User: Which surface does this 92-residue minibinder cover on its target, the bacterial protein annotated as protein export cytoplasm protein SecA ATPase RNA helicase?

Target: MTTLSSSIADNVITYKVNDPINVDQFIHLLNRTSLGPRRPLDQRDTLAGMLTETDLLVTAWRGDELVGVARSVTDYHFCCYLSDLAVDETCQHGGIGRQLITHTAQQLKPQCRLILIAAPQAVDYYPKIGFETHPSAWHILAGDFLALKR

Starting binder: SEEDAAYAILFTMYQFFKENPEKAREALEAFKRLGPENAEEFFNEVASLMSGSEEGEKFRELLKKVKSEALKKRLALQVAKQLERIVEAADQ

In silico complex, binder last:
Amino acid sequence: MTTLSSSIADNVITYKVNDPINVDQFIHLLNRTSLGPRRPLDQRDTLAGMLTETDLLVTAWRGDELVGVARSVTDYHFCCYLSDLAVDETCQHGGIGRQLITHTAQQLKPQCRLILIAAPQAVDYYPKIGFETHPSAWHILAGDFLALKR
Amino acid sequence: SEEDAAYAILFTMYQFFKENPEKAREALEAFKRLGPENAEEFFNEVASLMSGSEEGEKFRELLKKVKSEALKKRLALQVAKQLERIVEAADQ
Repeated sequence: MTTLSSSIADNVITYKVNDPINVDQFIHLLNRTSLGPRRPLDQRDTLAGMLTETDLLVTAWRGDELVGVARSVTDYHFCCYLSDLAVDETCQHGGIGRQLITHTAQQLKPQCRLILIAAPQAVDYYPKIGFETHPSAWHILAGDFLALKR
Repeated sequence: SEEDAAYAILFTMYQFFKENPEKAREALEAFKRLGPENAEEFFNEVASLMSGSEEGEKFRELLKKVKSEALKKRLALQVAKQLERIVEAADQ
């Protein structure tokens, strides 16, 4: 604690919980995580909807610059789906991802399950910080399920 | 877009009510009375509490763009959630 307060104040990362961000900030951050824009108009409406329906938002800031986000849908008691964990690629060595998850977990009951689907390049990261695979995990697109031939 | 307007409404009301927690409490009481099924009436109460502000004018303009009843209901629930957070923070 004292070490951080005596080092570099202008390079300090701060975290906010449930303090809204605008769609442009969210888009800007996502673009800087090597995920280029695919369809700006369609993605903007989807992103706005995602932000509207977010239950738990944790953000990381360098000054006034958004450098990380953990966006979750949760009931706080039983399940929490961590949908978007994104850290600016220029900041990925400072433990920001772990801090975003820590702040997320702090908002949940101890028995609430954190659930996520890791990107292929992140599959080795989550076990190192204590996540376990779940052999009973299943997924399907809502449209695919409704269109089932059987 | 309707989804973009809905989120802009949520962002705009948050900016106003975070600086006006006493009015956030009044808005939350209106939600408890009206519920999400009466979203338009709730939004009218919220707009009234924001009267005389730039945020209030923007809120009214944005509301004209949200037409889906399902979206209005979901938005009202999210507005109420944000109001609860503001009131809870002010009480601490």

Expert: It covers the target's N18–V23 stretch, a helix running through R44–E53, and nearby D55 and Y76. The binder's first helix lies across the first two segments, while its fifth helix reaches the acidic patch around E53 and D55. All structures and binding changes here are computed, reflecting how a structure prediction model rates each interface, and none is measured. Each mutant is compared with the parent, the best design so far.

User: Say we engineer L10S, R74E and Q78G into the binder. Gain, loss, or no real change in binding?

Expert: A large predicted loss. In the parent, R74 forms a salt bridge with target E53, Q78 rests against target T52, and L10 grazes that threonine. The mutant cannot be placed reliably. Charge repulsion and a helix loosened by glycine are plausible causes, but the substitutions cannot be separated.

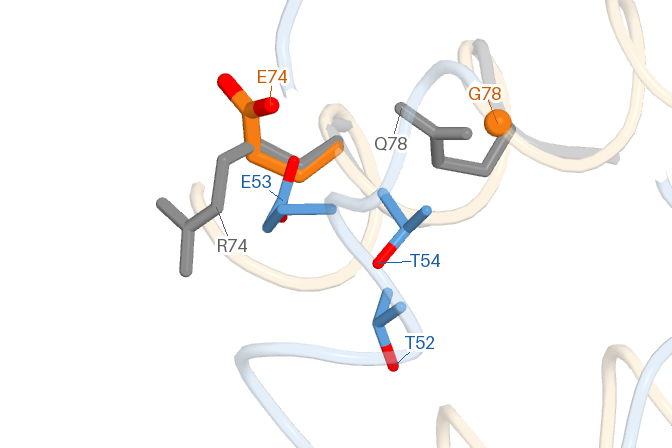
R74E and Q78G laid onto the parent's pose near target T52, E53 and T54, with old side chains gray, new ones orange and target residues blue. In every panel, a dashed line is a polar contact in that particular model; some don't hold up in repeat predictions, and the text doesn't count them.

User: Do F11L and R74M compromise recognition of the target?

Expert: Yes, predicted recognition is severely compromised. The parent's F11 covers target P20, I21 and N22. Leucine is smaller, and methionine cannot reproduce the salt bridge to target E53. Either might matter, but no dependable arrangement emerges to show which.

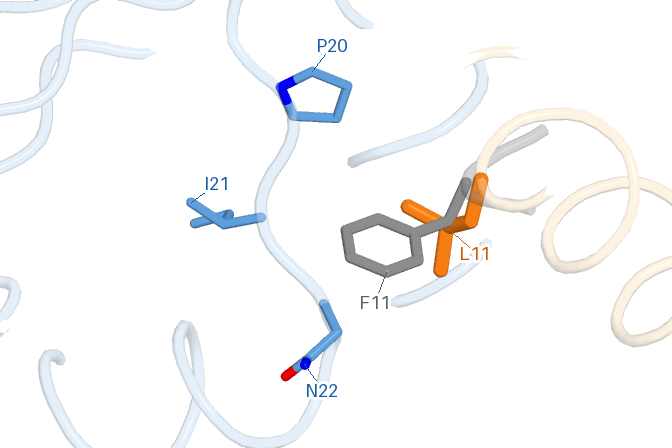
F11L beside target P20, I21 and N22.

User: For binding, is the D4Y and Y7N mutant an upgrade or a downgrade?

Expert: A predicted downgrade. The parent's D4 pairs with target R44, while its Y7 hydrogen-bonds to the target's I21 backbone and nestles among I21, V23, A48, L51 and T52. The new contacts are uncertain, though removing the acid and putting a polar amide on a largely nonpolar patch could both hurt.

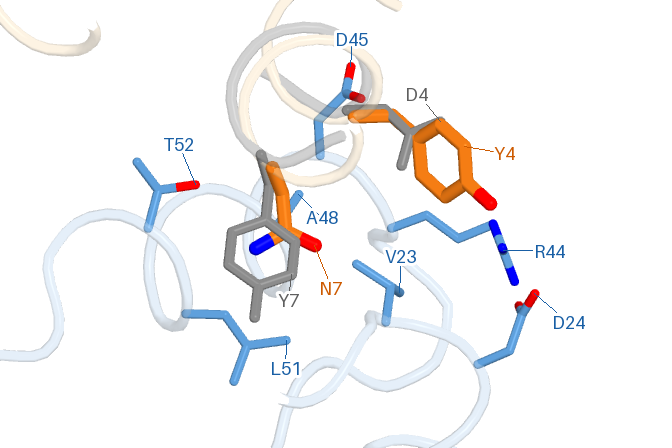
Y7N and D4Y near target V23, R44, A48 and L51.

User: Does Q78R make the binder–target association less stable?

Expert: No, the modelled association becomes more stable. Where glutamine leans on target T52, arginine hydrogen-bonds to the backbone of T52 and E53 and forms salt bridges with E53 and D55. Binder K81 loses its own bridge to D55, but a long cation engaging both acids apparently outweighs that. This mutant becomes the parent.

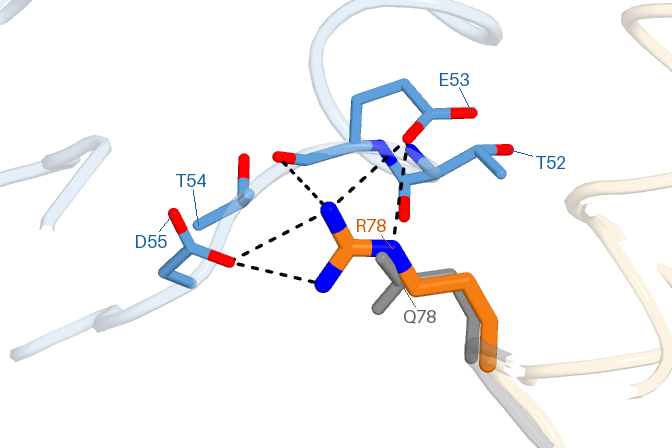
Q78R beside target T52, E53, T54 and D55.

User: Suppose we put Y7L into this parent. Gain, loss, or no real change?

Expert: A large loss in computed binding. Leucine cannot make tyrosine's hydrogen bond to the target's I21 backbone and has less reach across the V23, A48 and L51 patch. That may be the cost in this background, although the mutant's placement is unresolved.

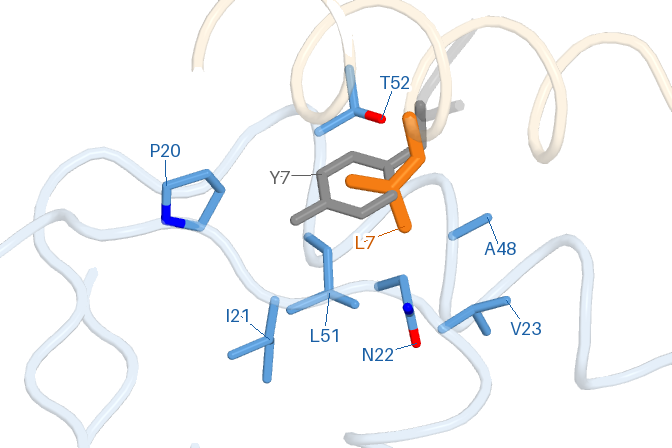
Y7L among target I21, V23, A48 and L51.

User: Do E3N and P36E compromise recognition?

Expert: No, predicted recognition improves. Binder E3 merely lies against target D45, acid beside acid. Asparagine hydrogen-bonds with both the side chain and backbone of D45 and touches target G49, while binder S1 also settles against D45. Binder position 36, in a loop, has no lasting target contact either way, so E3N is the likelier contributor, though it is not isolated. Both substitutions carry forward.

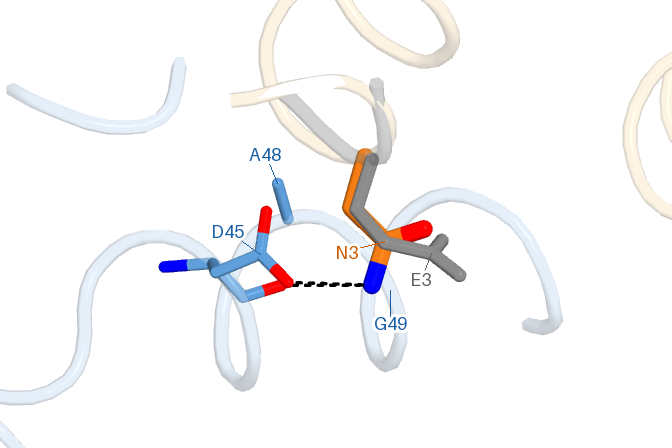
E3N beside target D45, A48 and G49.

User: Is the N3Y and L10Y mutant an upgrade or a downgrade?

Expert: A downgrade in expected binding. Binder Y3 still touches target D45 but lacks asparagine's hydrogen bonds, and binder S1 loses its packing there. Binder Y10 reaches target P20, and binder R78 adds a hydrogen bond to the target's T54 backbone, seemingly too little to compensate.

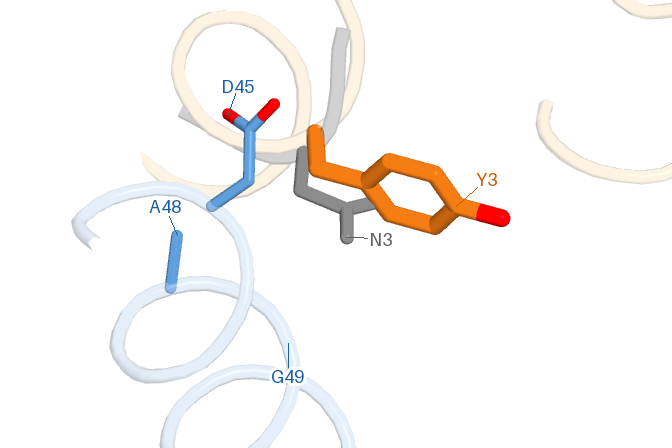
N3Y beside target D45, A48 and G49.

User: Does Y7L make the association less stable in the current parent?

Expert: Yes, it is predicted to be far less stable. Leucine keeps contact with target N22, A48 and L51 but gives up I21, V23 and T52, including the backbone hydrogen bond. Binder F11 also loses contact with target N22, suggesting that leucine fits poorly with these particular neighbors.

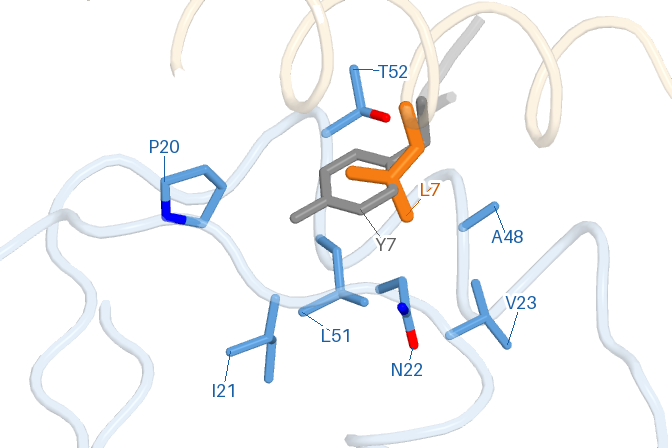
Y7L among target I21, N22, A48, L51 and T52.

User: Say we combine E2N, N3T and Y7L. Gain, loss, or no real change?

Expert: A large predicted loss, with no trustworthy bound structure. The parent's E2 only brushes target D45, whereas its N3 hydrogen-bonds there and its Y7 spans the nonpolar patch. Y7L alone is already very costly in this parent, so little can be inferred about the other two.

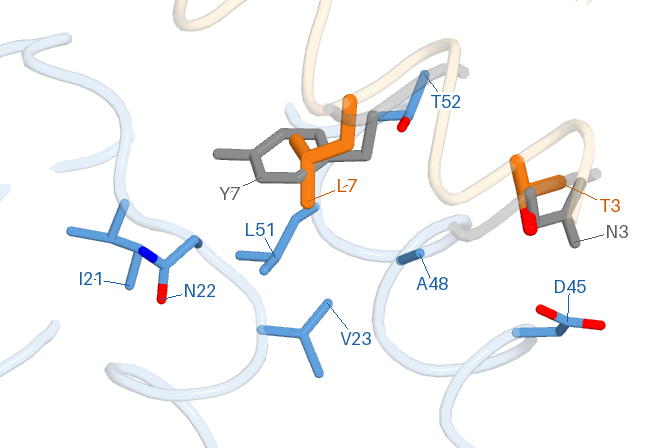
Y7L and N3T near target N22, D45, A48 and L51.

User: Does Y7F compromise recognition?

Expert: Yes, modelled recognition suffers badly. Phenylalanine keeps the ring but lacks the hydroxyl that can hydrogen-bond to the target's I21 backbone. Perhaps a ring this bulky needs that polar anchor to sit well, but the mutant's position is too uncertain to confirm it.

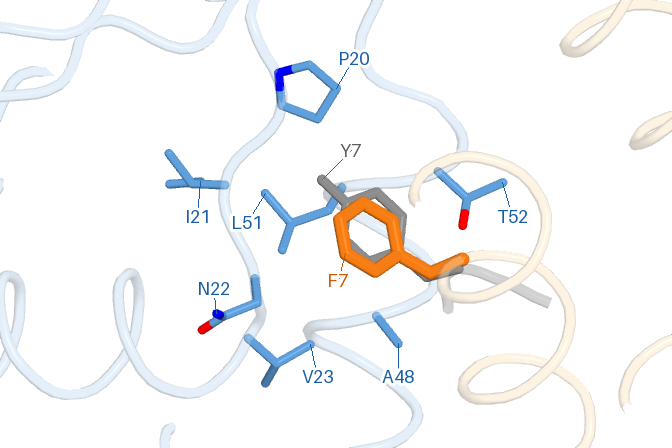
Y7F among target I21, V23, A48 and L51.

User: Is the mutant with N3L, N44K and E69P an upgrade or a downgrade?

Expert: A computed downgrade. Binder L3 touches target D45 without hydrogen-bonding, and binder S1 loses its packing there. Binder positions 44 and 69 make no persistent target contact before or after. The missing hydrogen bonds are a reasonable explanation, although proline could also disturb the fifth helix.

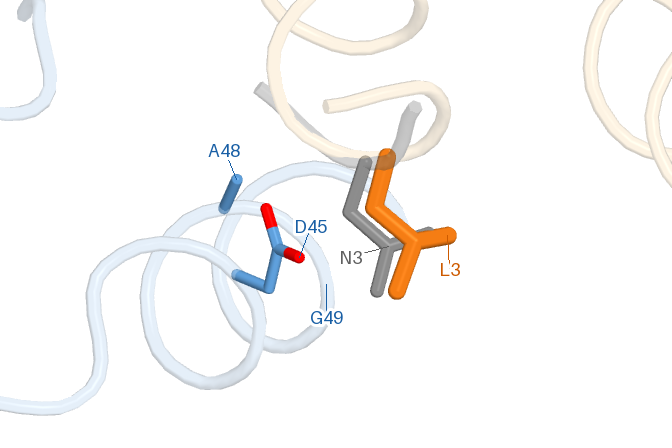
N3L beside target D45, A48 and G49.

User: Do N3L and R78K make the association less stable?

Expert: Yes, predicted stability falls. Leucine again forfeits the hydrogen bonds to target D45. Lysine keeps the salt bridge to target E53 but loses the one to D55, along with the backbone hydrogen bonds to T52 and E53. Arginine's broad guanidinium group can engage more partners than lysine's amine, so both substitutions may contribute.

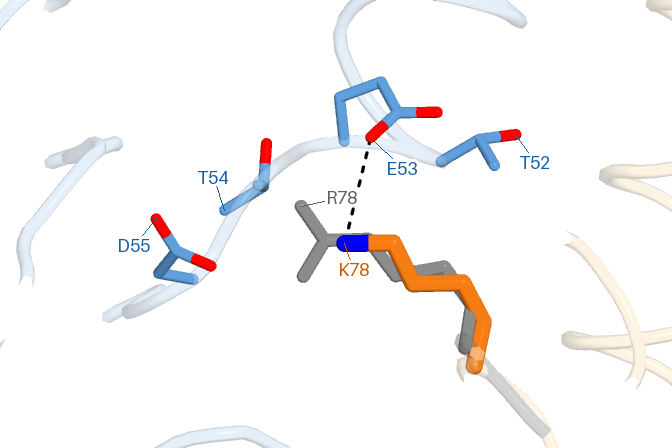
R78K beside target T52, E53, T54 and D55.

User: Say we introduce N3K, D4Q and L10Y. Gain, loss, or no real change?

Expert: A loss in modelled binding. Despite its complementary charge, binder K3 only skims target D45 and A48. Binder Q4 trades the salt bridge with target R44 for a hydrogen bond to D45, and binder Y10 meets target P20. Binder R78 gains a bond to the target's T54 backbone but loses its salt bridge and hydrogen bond with E53. The polar losses probably outweigh the additions.

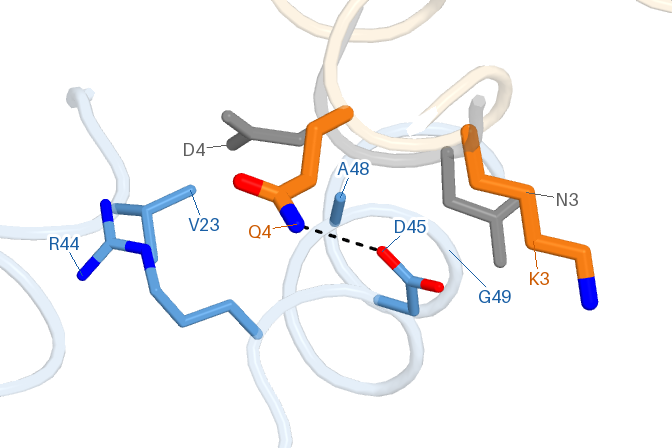
D4Q and N3K near target R44, D45 and A48.

User: Do D4E, Y7L and F11I compromise recognition?

Expert: No, predicted recognition improves, and this mutant becomes the parent. The binder's longer E4 keeps the salt bridge to target R44 and also reaches A48. Binder L7 sits against target N22, A48 and L51, and binder I11 against P20 and N22. The hydrogen bond to target I21 is gone, as is the one from binder R78 to target T52.

Y7L alone is strongly unfavorable, so its effect depends on its neighbors. Positions 4, 7 and 11 share a face of the binder's first helix and may fit better as a set. The contacts do not fully explain the gain, and no single substitution can take the credit.

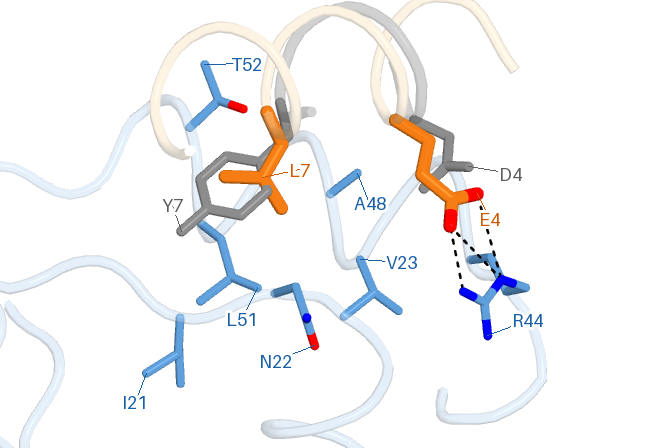
Y7L and D4E near target N22, R44, A48 and L51.

User: Is the L7E mutant an upgrade or a downgrade?

Expert: A steep predicted downgrade. Of leucine's target partners, N22, A48 and L51, glutamate retains only L51. Binder R78 regains its hydrogen bond to the target's T52 backbone, but placing a charge on a largely nonpolar patch probably costs much more.

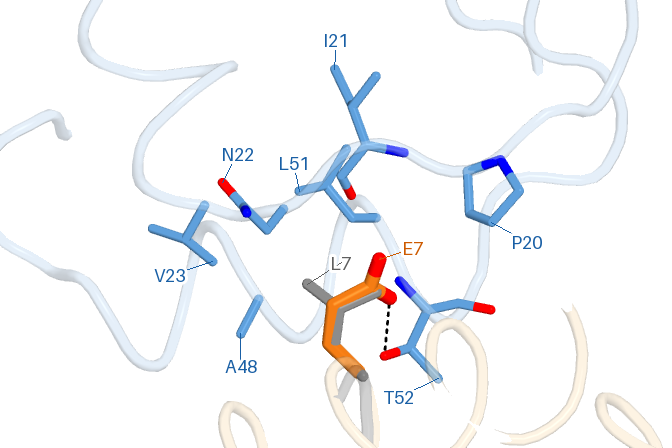
L7E among target N22, V23, A48 and L51.

User: Does I11H make the association less stable?

Expert: Yes, the computed association is much less stable. Isoleucine fits against target P20 and N22, whereas histidine scarcely reaches P20. Binder L7 also loses target N22, and binder R85 loses its hydrogen bond to the target's D55 backbone. The more polar ring seems to unsettle both contacting helices.

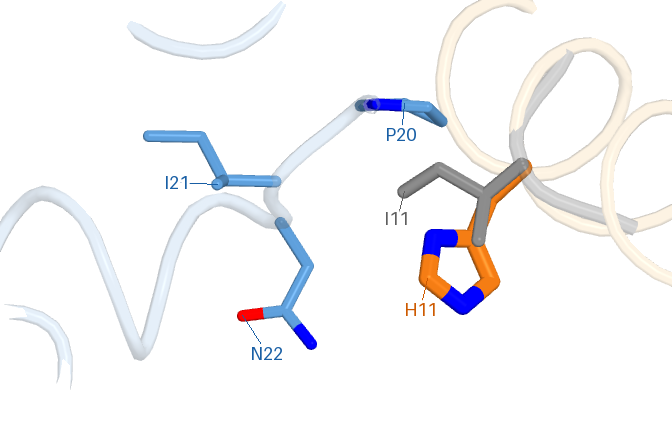
I11H beside target P20, I21 and N22.

User: Which design is best overall, and what does this target want from a binder?

Expert: The best carries E3N, D4E, Y7L, F11I, P36E and Q78R. It is predicted to bind far better than the start, with a confidently modelled interface.

Final binder: SENEAALAILITMYQFFKENPEKAREALEAFKRLGEENAEEFFNEVASLMSGSEEGEKFRELLKKVKSEALKKRLALRVAKQLERIVEAADQ

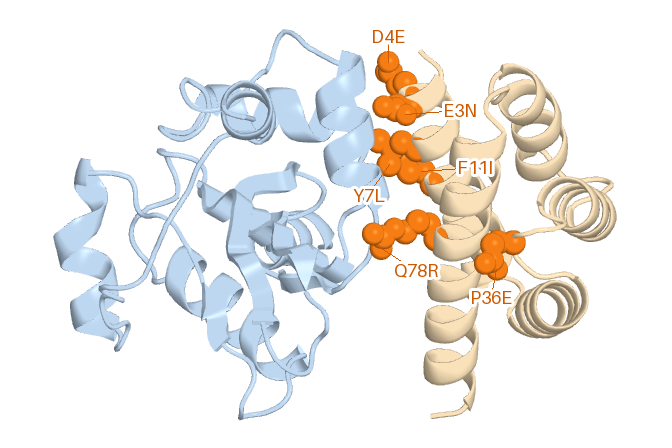
The whole final complex, with the target pale blue, the binder pale orange and side chains that differ from the start as orange spheres.

On the binder's first helix, the predictions favor asparagine at position 3 to hydrogen-bond with target D45, and an acid at 4 to pair with target R44. Positions 7 and 11 need side chains that cover the target's P20, N22, A48 and L51. Leucine and isoleucine do best, together with glutamate at 4, while tyrosine is preferred at 7 when the binder retains D4 and F11.

On the fifth helix, they favor arginine at 78, spanning target E53 and D55. Binder R74 also pairs with E53, though it is only ever replaced alongside other substitutions. Binder Y14, against target D19 and P20, and binder R85, against target N18, D55 and Y76, extend the interface but remain untested.

The predictions argue against glutamate or phenylalanine at binder position 7, histidine at 11, and combinations that strip hydrogen bonds from target D45 or salt bridges from the acidic patch. They also favor judging neighbors on a helix face together, since a substitution that fails alone can belong to the best combination.